# A minibinder against a Streptophyta LOV domain protein

The starting design is a 66-residue minibinder that rests two helices against a putative LOV domain-containing protein from Streptophyta. All structures and binding effects here are model predictions, and experiments might show otherwise.

Target: MVSLTRIQQSFVLVNPHIPDMPITYASDGFCRLSGYEKAEVEGRNCRFLQGPDTDPAELQKMRLAIEERRPCTVCLLNYRKDGQAFWNSLHIAPVWDSKGQVAYFVGVQLDVTLRGPAACGAAERVKQLGAVGAVRVAVRGLEGDGLRRHPSGSMSHHPSQPPSTGASPAWSPRSV

Starting design: MILELLRIIYGGFAQPDPDSDYVYVDLEADVNPDDVRKWVSKWGGIPLENIEMKTKDNRLYVRERR

A model of the two together, with the target as the first chain:
């Protein structure tokens, strides 16, 4: 049985059905990469990784893919807790429940800083797809036992509830 | 321009202020004002000194001085 805690790659699970798509689970690999602890990030949207030089075109690609419920890869300049920038080759994919509905999105991060942003589309994709597969198996295994739900803590980061004008059903201003 | 940029990060939590020419973001926990200023400047092509910002009531207000 694959469990989320055994998956070594950097990833997060976000819940698209909770306002502002908070992180429901952050892997140990994500915490090492970002410099944040699980308790600091679970219940929050991933936008805290963004900073002054994060390219809005890449963020928009991610937003559209989430809206269309399709996988995508973006190359984001993200920032660790200590402020150090890194190039995040971020692969995002839907994770379905047994009824074929999207239960989560998984975001798998790969630090490509040493090779530069051109490496975002490179051979590292195999590692990211393997991580997505392992997460999907782990989540399906938990369906009988339930994914451990964030207690009301994800609601403690509740943003002001959806604006009447700009909220599209699929918008998500996150990056991981 | 500023509204469109902010909506890329903040989605519908970025809105026009009905009473001014400001746009605001209603997400205190996820907003770093210094990063917002630099981001809007770089990607909006607006000199930093022309980006006016204020905070009030858990909102960050942003406008371009013309």
């Amino acid at each position: 049985m694959v469990s989320l805690t055994r998956i070594q790659q950097s990833f997060v699970l976000v819940n698209p059905h909770i306002p502002d798509m908070p992180i429901t689970y952050a892997s140990d690999g994500f915490c090492r990469l970002s410099g944040y602890e699980k308790a600091e990030v679970e219940g929050r949207n991933c936008r805290f990784l963004q900073g002054p030089d994060t390219d809005p075109a890449e963020l928009q690609k991610m937003r559209l893919a989430i809206e269309e419920r399709r996988p995508c890869t973006v190359c984001l300049l993200n920032y660790r807790k200590d402020g150090q920038a890194f190039w995040n080759s971020l692969h995002i994919a839907p994770v379905w429940d047994s009824k074929g509905q999207v239960a989560y999105f998984v975001g798998v991060q790969l630090d490509v800083t040493l090779r530069g942003p051109a490496a975002c589309g490179a051979a590292e994709r195999v590692k990211q797809l393997g991580a997505v597969g392992a997460v999907r198996v782990a989540v399906r295994g938990l369906e009988g036992d339930g994914l451990r739900r964030h207690p009301s803590g994800s609601m403690s980061h509740h943003p002001s509830q959806p604006p009447s004008t700009g909220a599209s059903p699929a918008w998500s201003p996150r990056s991981v | 321009m500023i509204l469109e940029l902010l909506r890329i990060i903040y989605g519908g939590f970025a809105q026009p202020d009905p009473d001014s020419d400001y746009v605001y973001v209603d997400l205190e926990a996820d907003v770093n004002p210094d990063d917002v200023r630099k981001w809007v400047s770089k990607w909006g092509g607006i000199p930093l000194e022309n980006i006016e910002m204020k905070t009030k009531d858990n909102r960050l207000y942003v406008r371009e001085r013309r």

On binder helix 1, Leu5, Ile8 and Ile9 together cover target Pro56 and Leu59, while Ile9 and Tyr10 lie against target Arg47. Binder Arg7 and Ile9 make backbone hydrogen bonds to target Arg63 and Arg47, respectively. In the binder's loops, Phe13 meets target Asp20 and Asp30 pairs with target Arg44. Helix 2 lays Asp35, Lys38, Trp39, Lys42 and Trp43 along the target stretch from Pro52 to Pro56.

## Helix 1 and the following loop

In this model, glutamine in place of binder Arg7 appears to leave the binder better at binding the target. The backbone hydrogen bond to target Arg63 goes, and glutamine finds no lasting partner. The binder shifts, and its Ile9 now packs against target Gln50 instead of Arg47. These contacts do not explain the gain. The mutant becomes the working design.

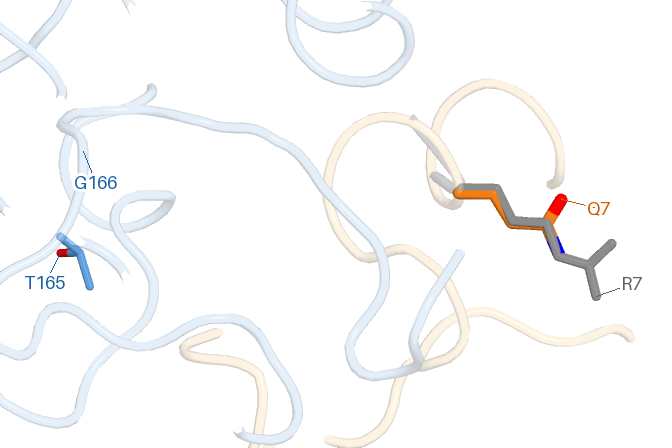
Glutamine (orange) in place of binder Arg7 (gray), with target Thr165 and Gly166 in blue. Throughout, dashed lines are the polar contacts of just the one model drawn; the text follows the consensus of the predictions, so the two can differ.

Judged against the working design, histidine in place of binder Phe13 confers no clear change in predicted binding. Both rings lie against target Asp20, and histidine adds a hydrogen bond to it as the pose shifts. That bond may only repay the cost of taking polar groups out of water. Phe13 stays.

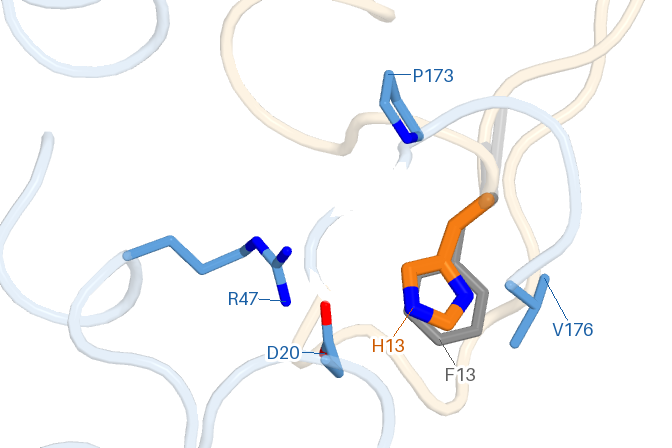
Histidine in place of binder Phe13, with target Asp20, Arg47, Pro173 and Val176.

Tryptophan in place of binder Ile9 appears to impair modelled binding severely. Isoleucine touches target Gln50 and makes a backbone hydrogen bond to target Arg47, whereas the mutant cannot be placed reliably. The larger indole ring may lack room among its present neighbours. The working design is unchanged.

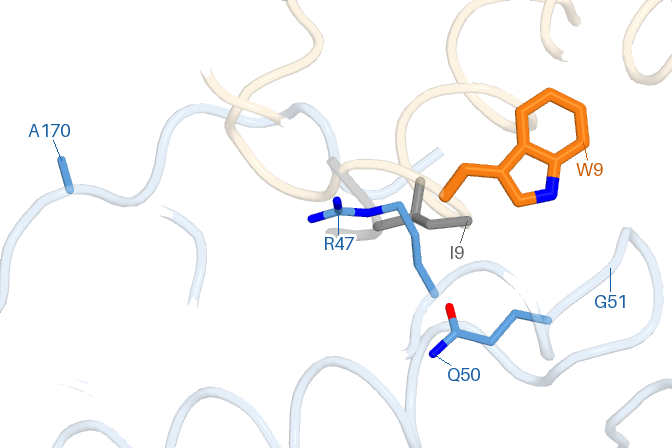
Tryptophan in place of binder Ile9, with target Arg47, Gln50, Gly51 and Ala170.

With arginine in place of binder Gln7, tyrosine in place of Phe13, phenylalanine in place of Leu27 and lysine in place of Leu48, predicted affinity is far lower than the working design's. Of the replaced residues, only Phe13 has a steady target partner, Asp20. No trustworthy pose emerges, and the loss cannot be assigned to one mutation. None is kept.

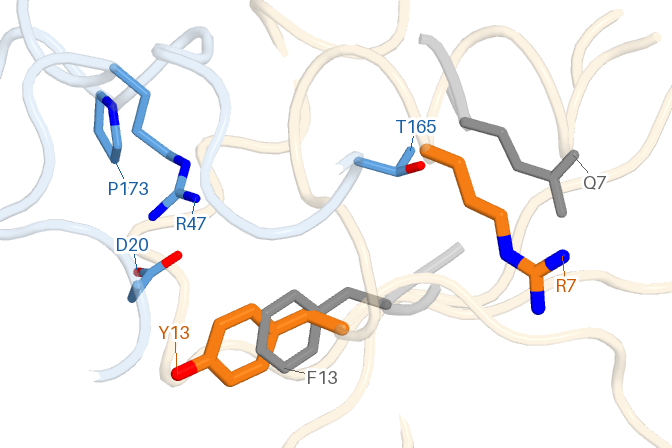
Tyrosine in place of binder Phe13 and arginine in place of Gln7, with target Asp20, Arg47, Thr165 and Pro173.

## The loops, first strand and both helices

Tyrosine in place of binder Phe13, phenylalanine in place of Asp30, serine in place of Asp35 and methionine in place of Lys42 appear to leave the binder far worse at binding in this model. They remove the charges that pair binder Asp30 with target Arg44 and binder Lys42 with target Asp53. Losing those salt bridges is a plausible cause, but the mutant's placement is too uncertain to tell. It is set aside.

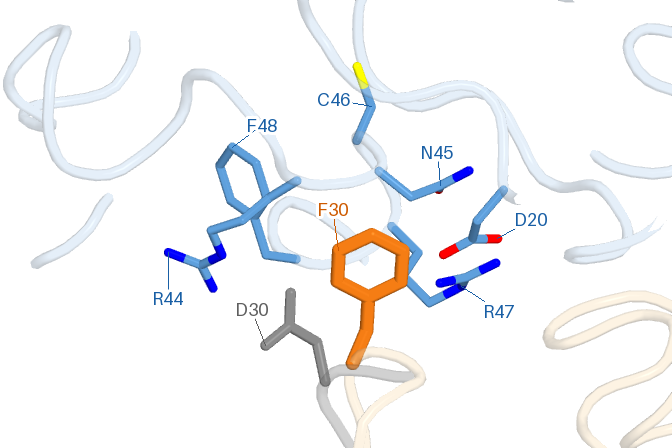
Phenylalanine in place of binder Asp30, overlaid on the earlier pose, with target Asp20 and Arg44 through Phe48.

Relative to the working design, tyrosine in place of binder Gln15 confers diminished predicted binding. Neither residue holds a target contact from this site on the first strand. The binder moves, however, and its Ala29 loses a backbone hydrogen bond to target Arg47, which suggests an indirect cost. Gln15 stays.

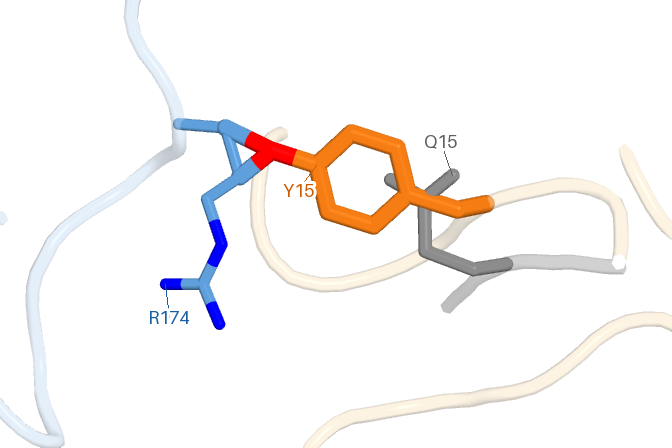
Tyrosine in place of binder Gln15, with target Arg174.

Tryptophan in place of binder Ile9, aspartate in place of Phe13, arginine in place of Trp39 and tyrosine in place of Lys42 appear to impair computed binding greatly. The mutant has no dependable pose. In the old arrangement, it would set a negative charge beside target Asp20, strip an aromatic ring from target Pro52 and Pro56, and break the salt bridge to target Asp53. Any of these could contribute, and the set is dropped.

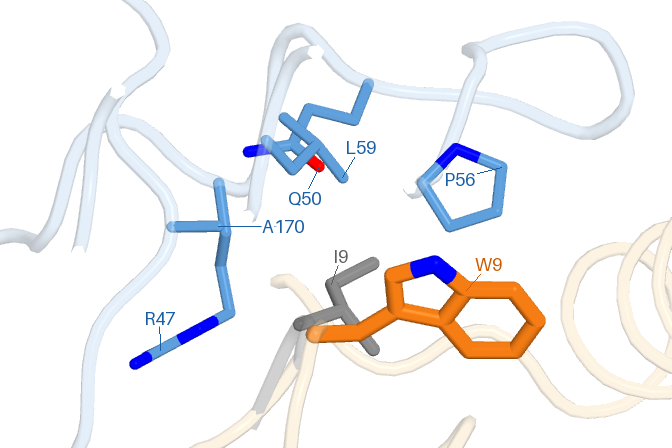
Tryptophan in place of binder Ile9, overlaid on the earlier pose, with target Arg47, Gln50, Pro56 and Leu59.

With glutamate in place of binder Tyr10, predicted affinity falls far below the working design's. Tyrosine lies against target Arg47, while the mutant finds no convincing position. An acid might seem a natural partner for arginine, but this site seems to prefer a ring that the arginine can rest against. Tyr10 stays.

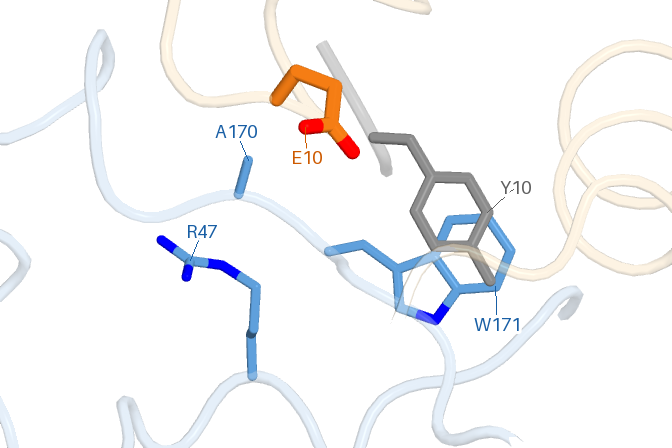
Glutamate in place of binder Tyr10, with target Arg47, Ala170 and Trp171.

In this model, valine in place of binder Ile9, threonine in place of Asp30, alanine in place of Asp35 and aspartate in place of Lys38 appear to leave the binder worse at binding. In a shifted pose, valine keeps the backbone hydrogen bond to target Arg47 and packs there instead of against target Gln50. Binder position 30 loses its salt bridge to target Arg44, and positions 35 and 38 release target Pro52. The sparser interface probably accounts for the decline. None is carried forward.

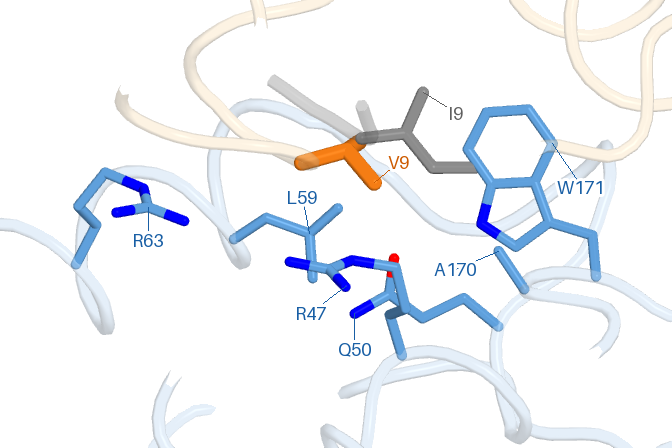
Valine in place of binder Ile9, with target Arg47, Gln50, Leu59 and Arg63.

Judged against the working design, tryptophan in place of binder Tyr10 confers weaker predicted binding. The new ring still meets target Arg47, but the binder moves, breaking the bond from its Ala29 backbone to that arginine and the salt bridge from its Asp30 to target Arg44. The extra bulk may displace that loop. Tyrosine is retained.

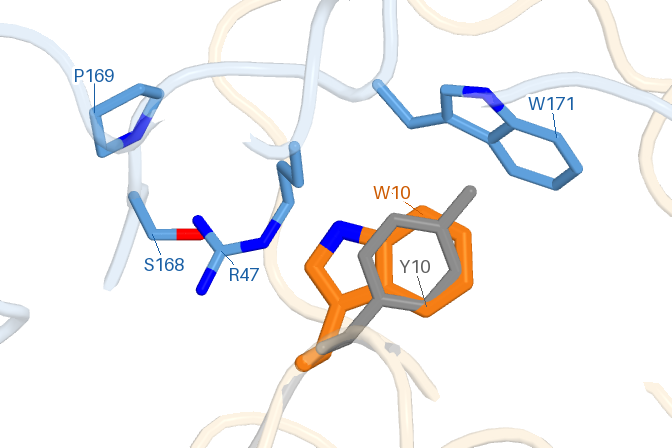
Tryptophan in place of binder Tyr10, with the old binder overlaid on the new pose and target Arg47, Ser168, Pro169 and Trp171.

Tyrosine in place of binder Asp35 appears to improve modelled binding. Aspartate touches only target Pro52, whereas tyrosine, with a shift in pose, also covers target Gly51. Glycine leaves its backbone exposed and proline offers a nonpolar ring, so the pair plausibly suits a flat aromatic face. This becomes the working design.

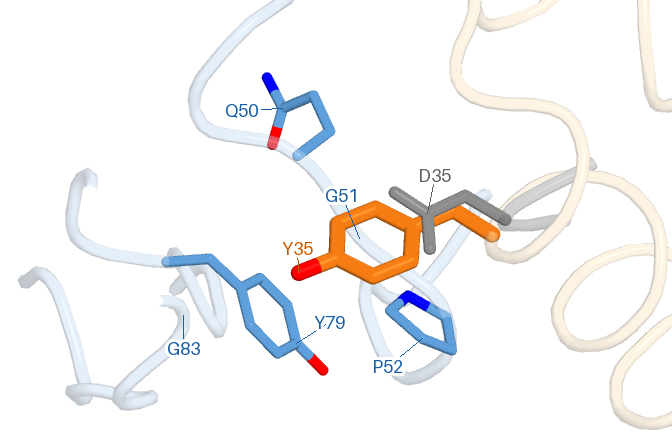
Tyrosine in place of binder Asp35, with target Gln50, Gly51, Pro52, Tyr79 and Gly83.

## Helix 1 and its surroundings

With threonine in place of binder Gly12, predicted affinity is similar to the working design's. Glycine only grazes Pro173, Arg174 and Ser175 at the target's tail, and threonine makes no lasting contact, so that touch seems to matter little. Gly12 stays.

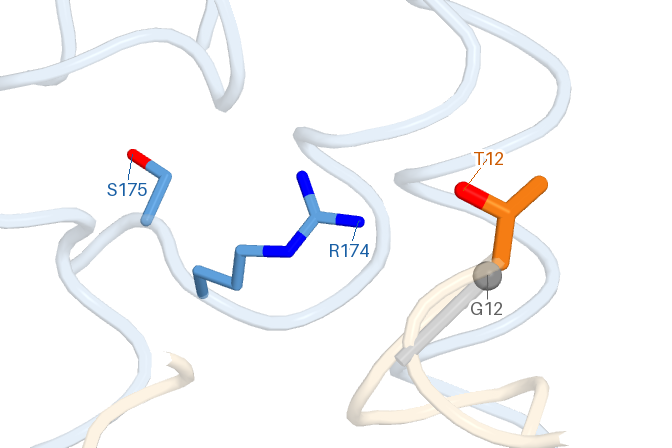
Threonine in place of binder Gly12, with target Arg174 and Ser175.

Threonine in place of binder Leu5, proline in place of Ile8, alanine in place of Tyr10 and glutamate in place of Ala29 appear to leave the binder much worse at binding in this model. The old residues engage target Pro56, Leu59 and Arg47, and the mutant has no reliable placement. Smaller side chains and a helix-disrupting proline may together undo that face, though their effects are not separated. The set is dropped.

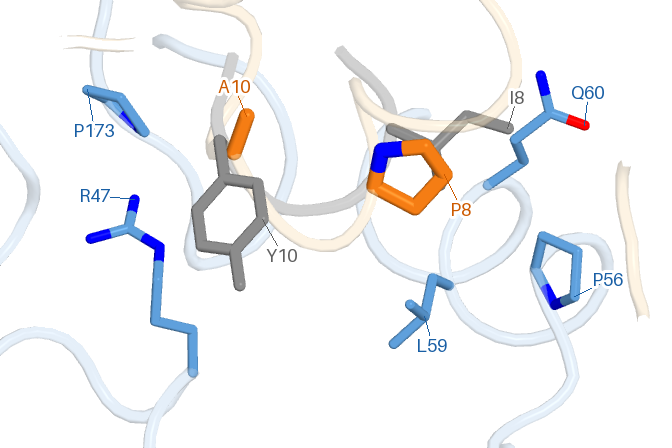
Proline in place of binder Ile8 and alanine in place of Tyr10, overlaid on the earlier pose, with target Arg47, Pro56, Leu59 and Gln60.

## Around target Pro52 and Pro56

Compared with the working design, histidine in place of binder Trp43 confers diminished predicted binding. Tryptophan spans target Asp53 through Pro56 and hydrogen-bonds to the target backbone at Pro52 and Thr54. The smaller ring keeps only the Pro52 bond and Pro56 packing. The binder shifts, gaining loop contacts with target Pro19, Asp20 and Arg47 while its Leu5, Ile9 and Ala29 lose contacts. The indole's reach seems important, and Trp43 stays.

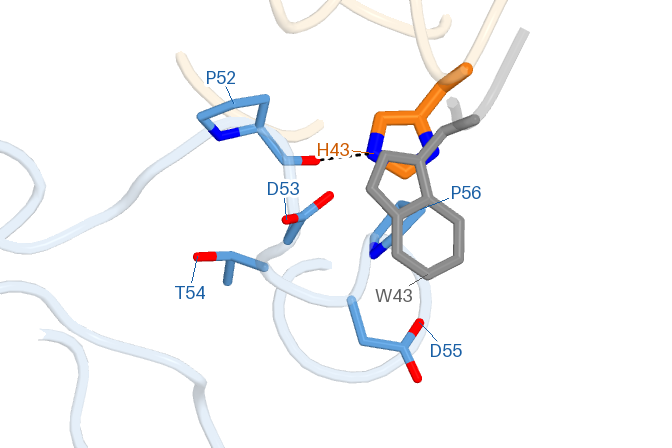
Histidine in place of binder Trp43, with target Pro52 through Pro56.

Proline in place of binder Ile8 appears to impair computed binding. It still meets target Pro56 but loses target Leu59, and binder Leu5, Ile9 and Ala29 lose contacts with target Pro56, Gln50 and Arg47, respectively. New contacts, including backbone hydrogen bonds to target Arg63 and Asp20, apparently do not make up for these losses. Ile8 is retained.

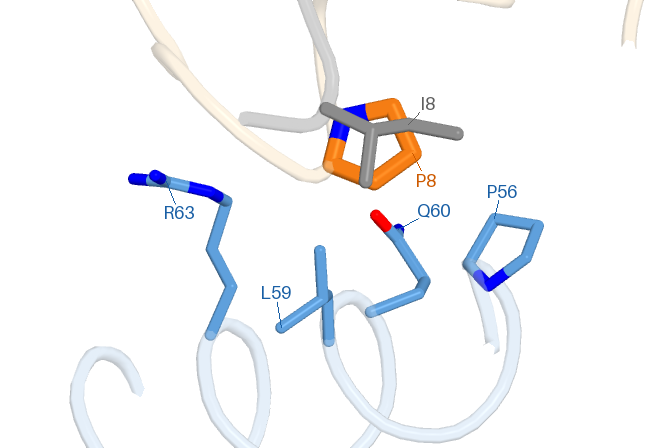
Proline in place of binder Ile8, with target Pro56, Leu59, Gln60 and Arg63.

With isoleucine in place of binder Lys38, predicted affinity is lower than the working design's. Both side chains rest against target Pro52, so the contacts leave the difference unexplained. Lys38 stays.

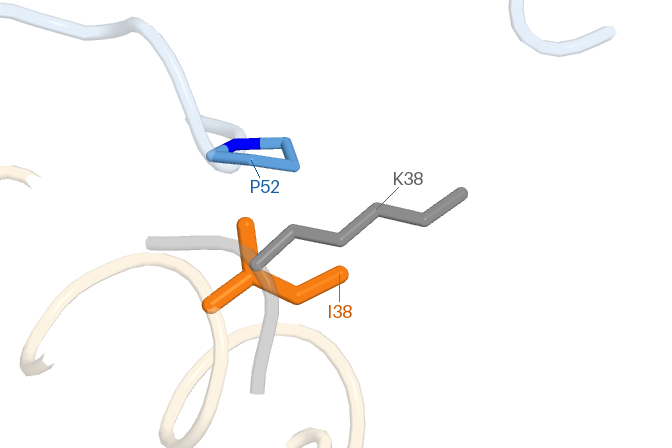
Isoleucine in place of binder Lys38, with target Pro52.

In this model, tryptophan in place of binder Ile9, methionine in place of Leu27, phenylalanine in place of Trp39 and tyrosine in place of Lys54 appear to leave the binder better at binding. Binder Trp9 keeps the backbone hydrogen bond to target Arg47 and extends its packing from target Gln50 to Arg47 and Gly51. Binder Phe39 still covers target Pro52 and Pro56 but cannot bond to the target's Thr54 backbone. Binder Ala29 loses its bond to target Arg47, and binder positions 27 and 54 still lack steady target contacts.

Tryptophan at position 9 fares badly alone in the earlier design, so its surroundings evidently matter. The smaller Phe39 may make room for it, but Tyr35 is also present now, and no mutant isolates the cause. All four mutations are kept.

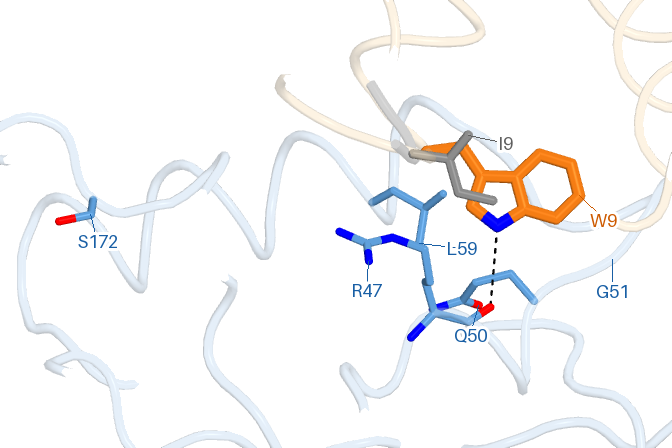
Tryptophan in place of binder Ile9, with target Arg47, Gln50, Gly51, Leu59 and Ser172.

## The whole interface

This last mutant is the best design overall, with a confidently modelled interface and far better predicted binding than the start. It carries Gln7, Trp9, Met27, Tyr35, Phe39 and Tyr54.

Final design: MILELLQIWYGGFAQPDPDSDYVYVDMEADVNPDYVRKFVSKWGGIPLENIEMYTKDNRLYVRERR

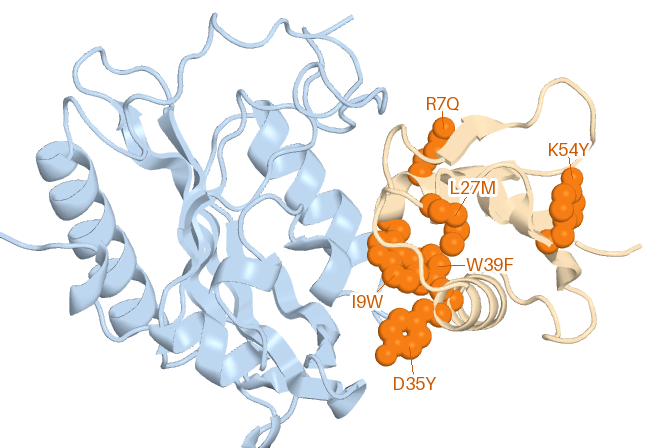
The final complex, with the target pale blue, the binder pale orange and side chains that differ from the start as orange spheres.

The predictions favor aromatic cover along target Gly51 to Pro56. On the binder, that means tyrosine at 35, phenylalanine or tryptophan at 39, and tryptophan at 43, which also bonds to the target backbone. Binder Leu5 and Ile8 supply aliphatic packing around target Pro56 and Leu59, and lysine is preferred to isoleucine at binder position 38.

Beside target Arg47, they favor tyrosine at binder position 10, with tryptophan at 9 favored only alongside its accompanying mutations. Either phenylalanine or histidine serves at binder position 13 against target Asp20. The best design also keeps an acid at 30 for target Arg44 and a base at 42 for target Asp53, although neither is tested alone.

The predictions disfavor proline at binder position 8, glutamate or tryptophan at 10, tyrosine at 15 and histidine at 43. Across this interface, extra hydrogen bonds look like a poor trade for well-fitted packing.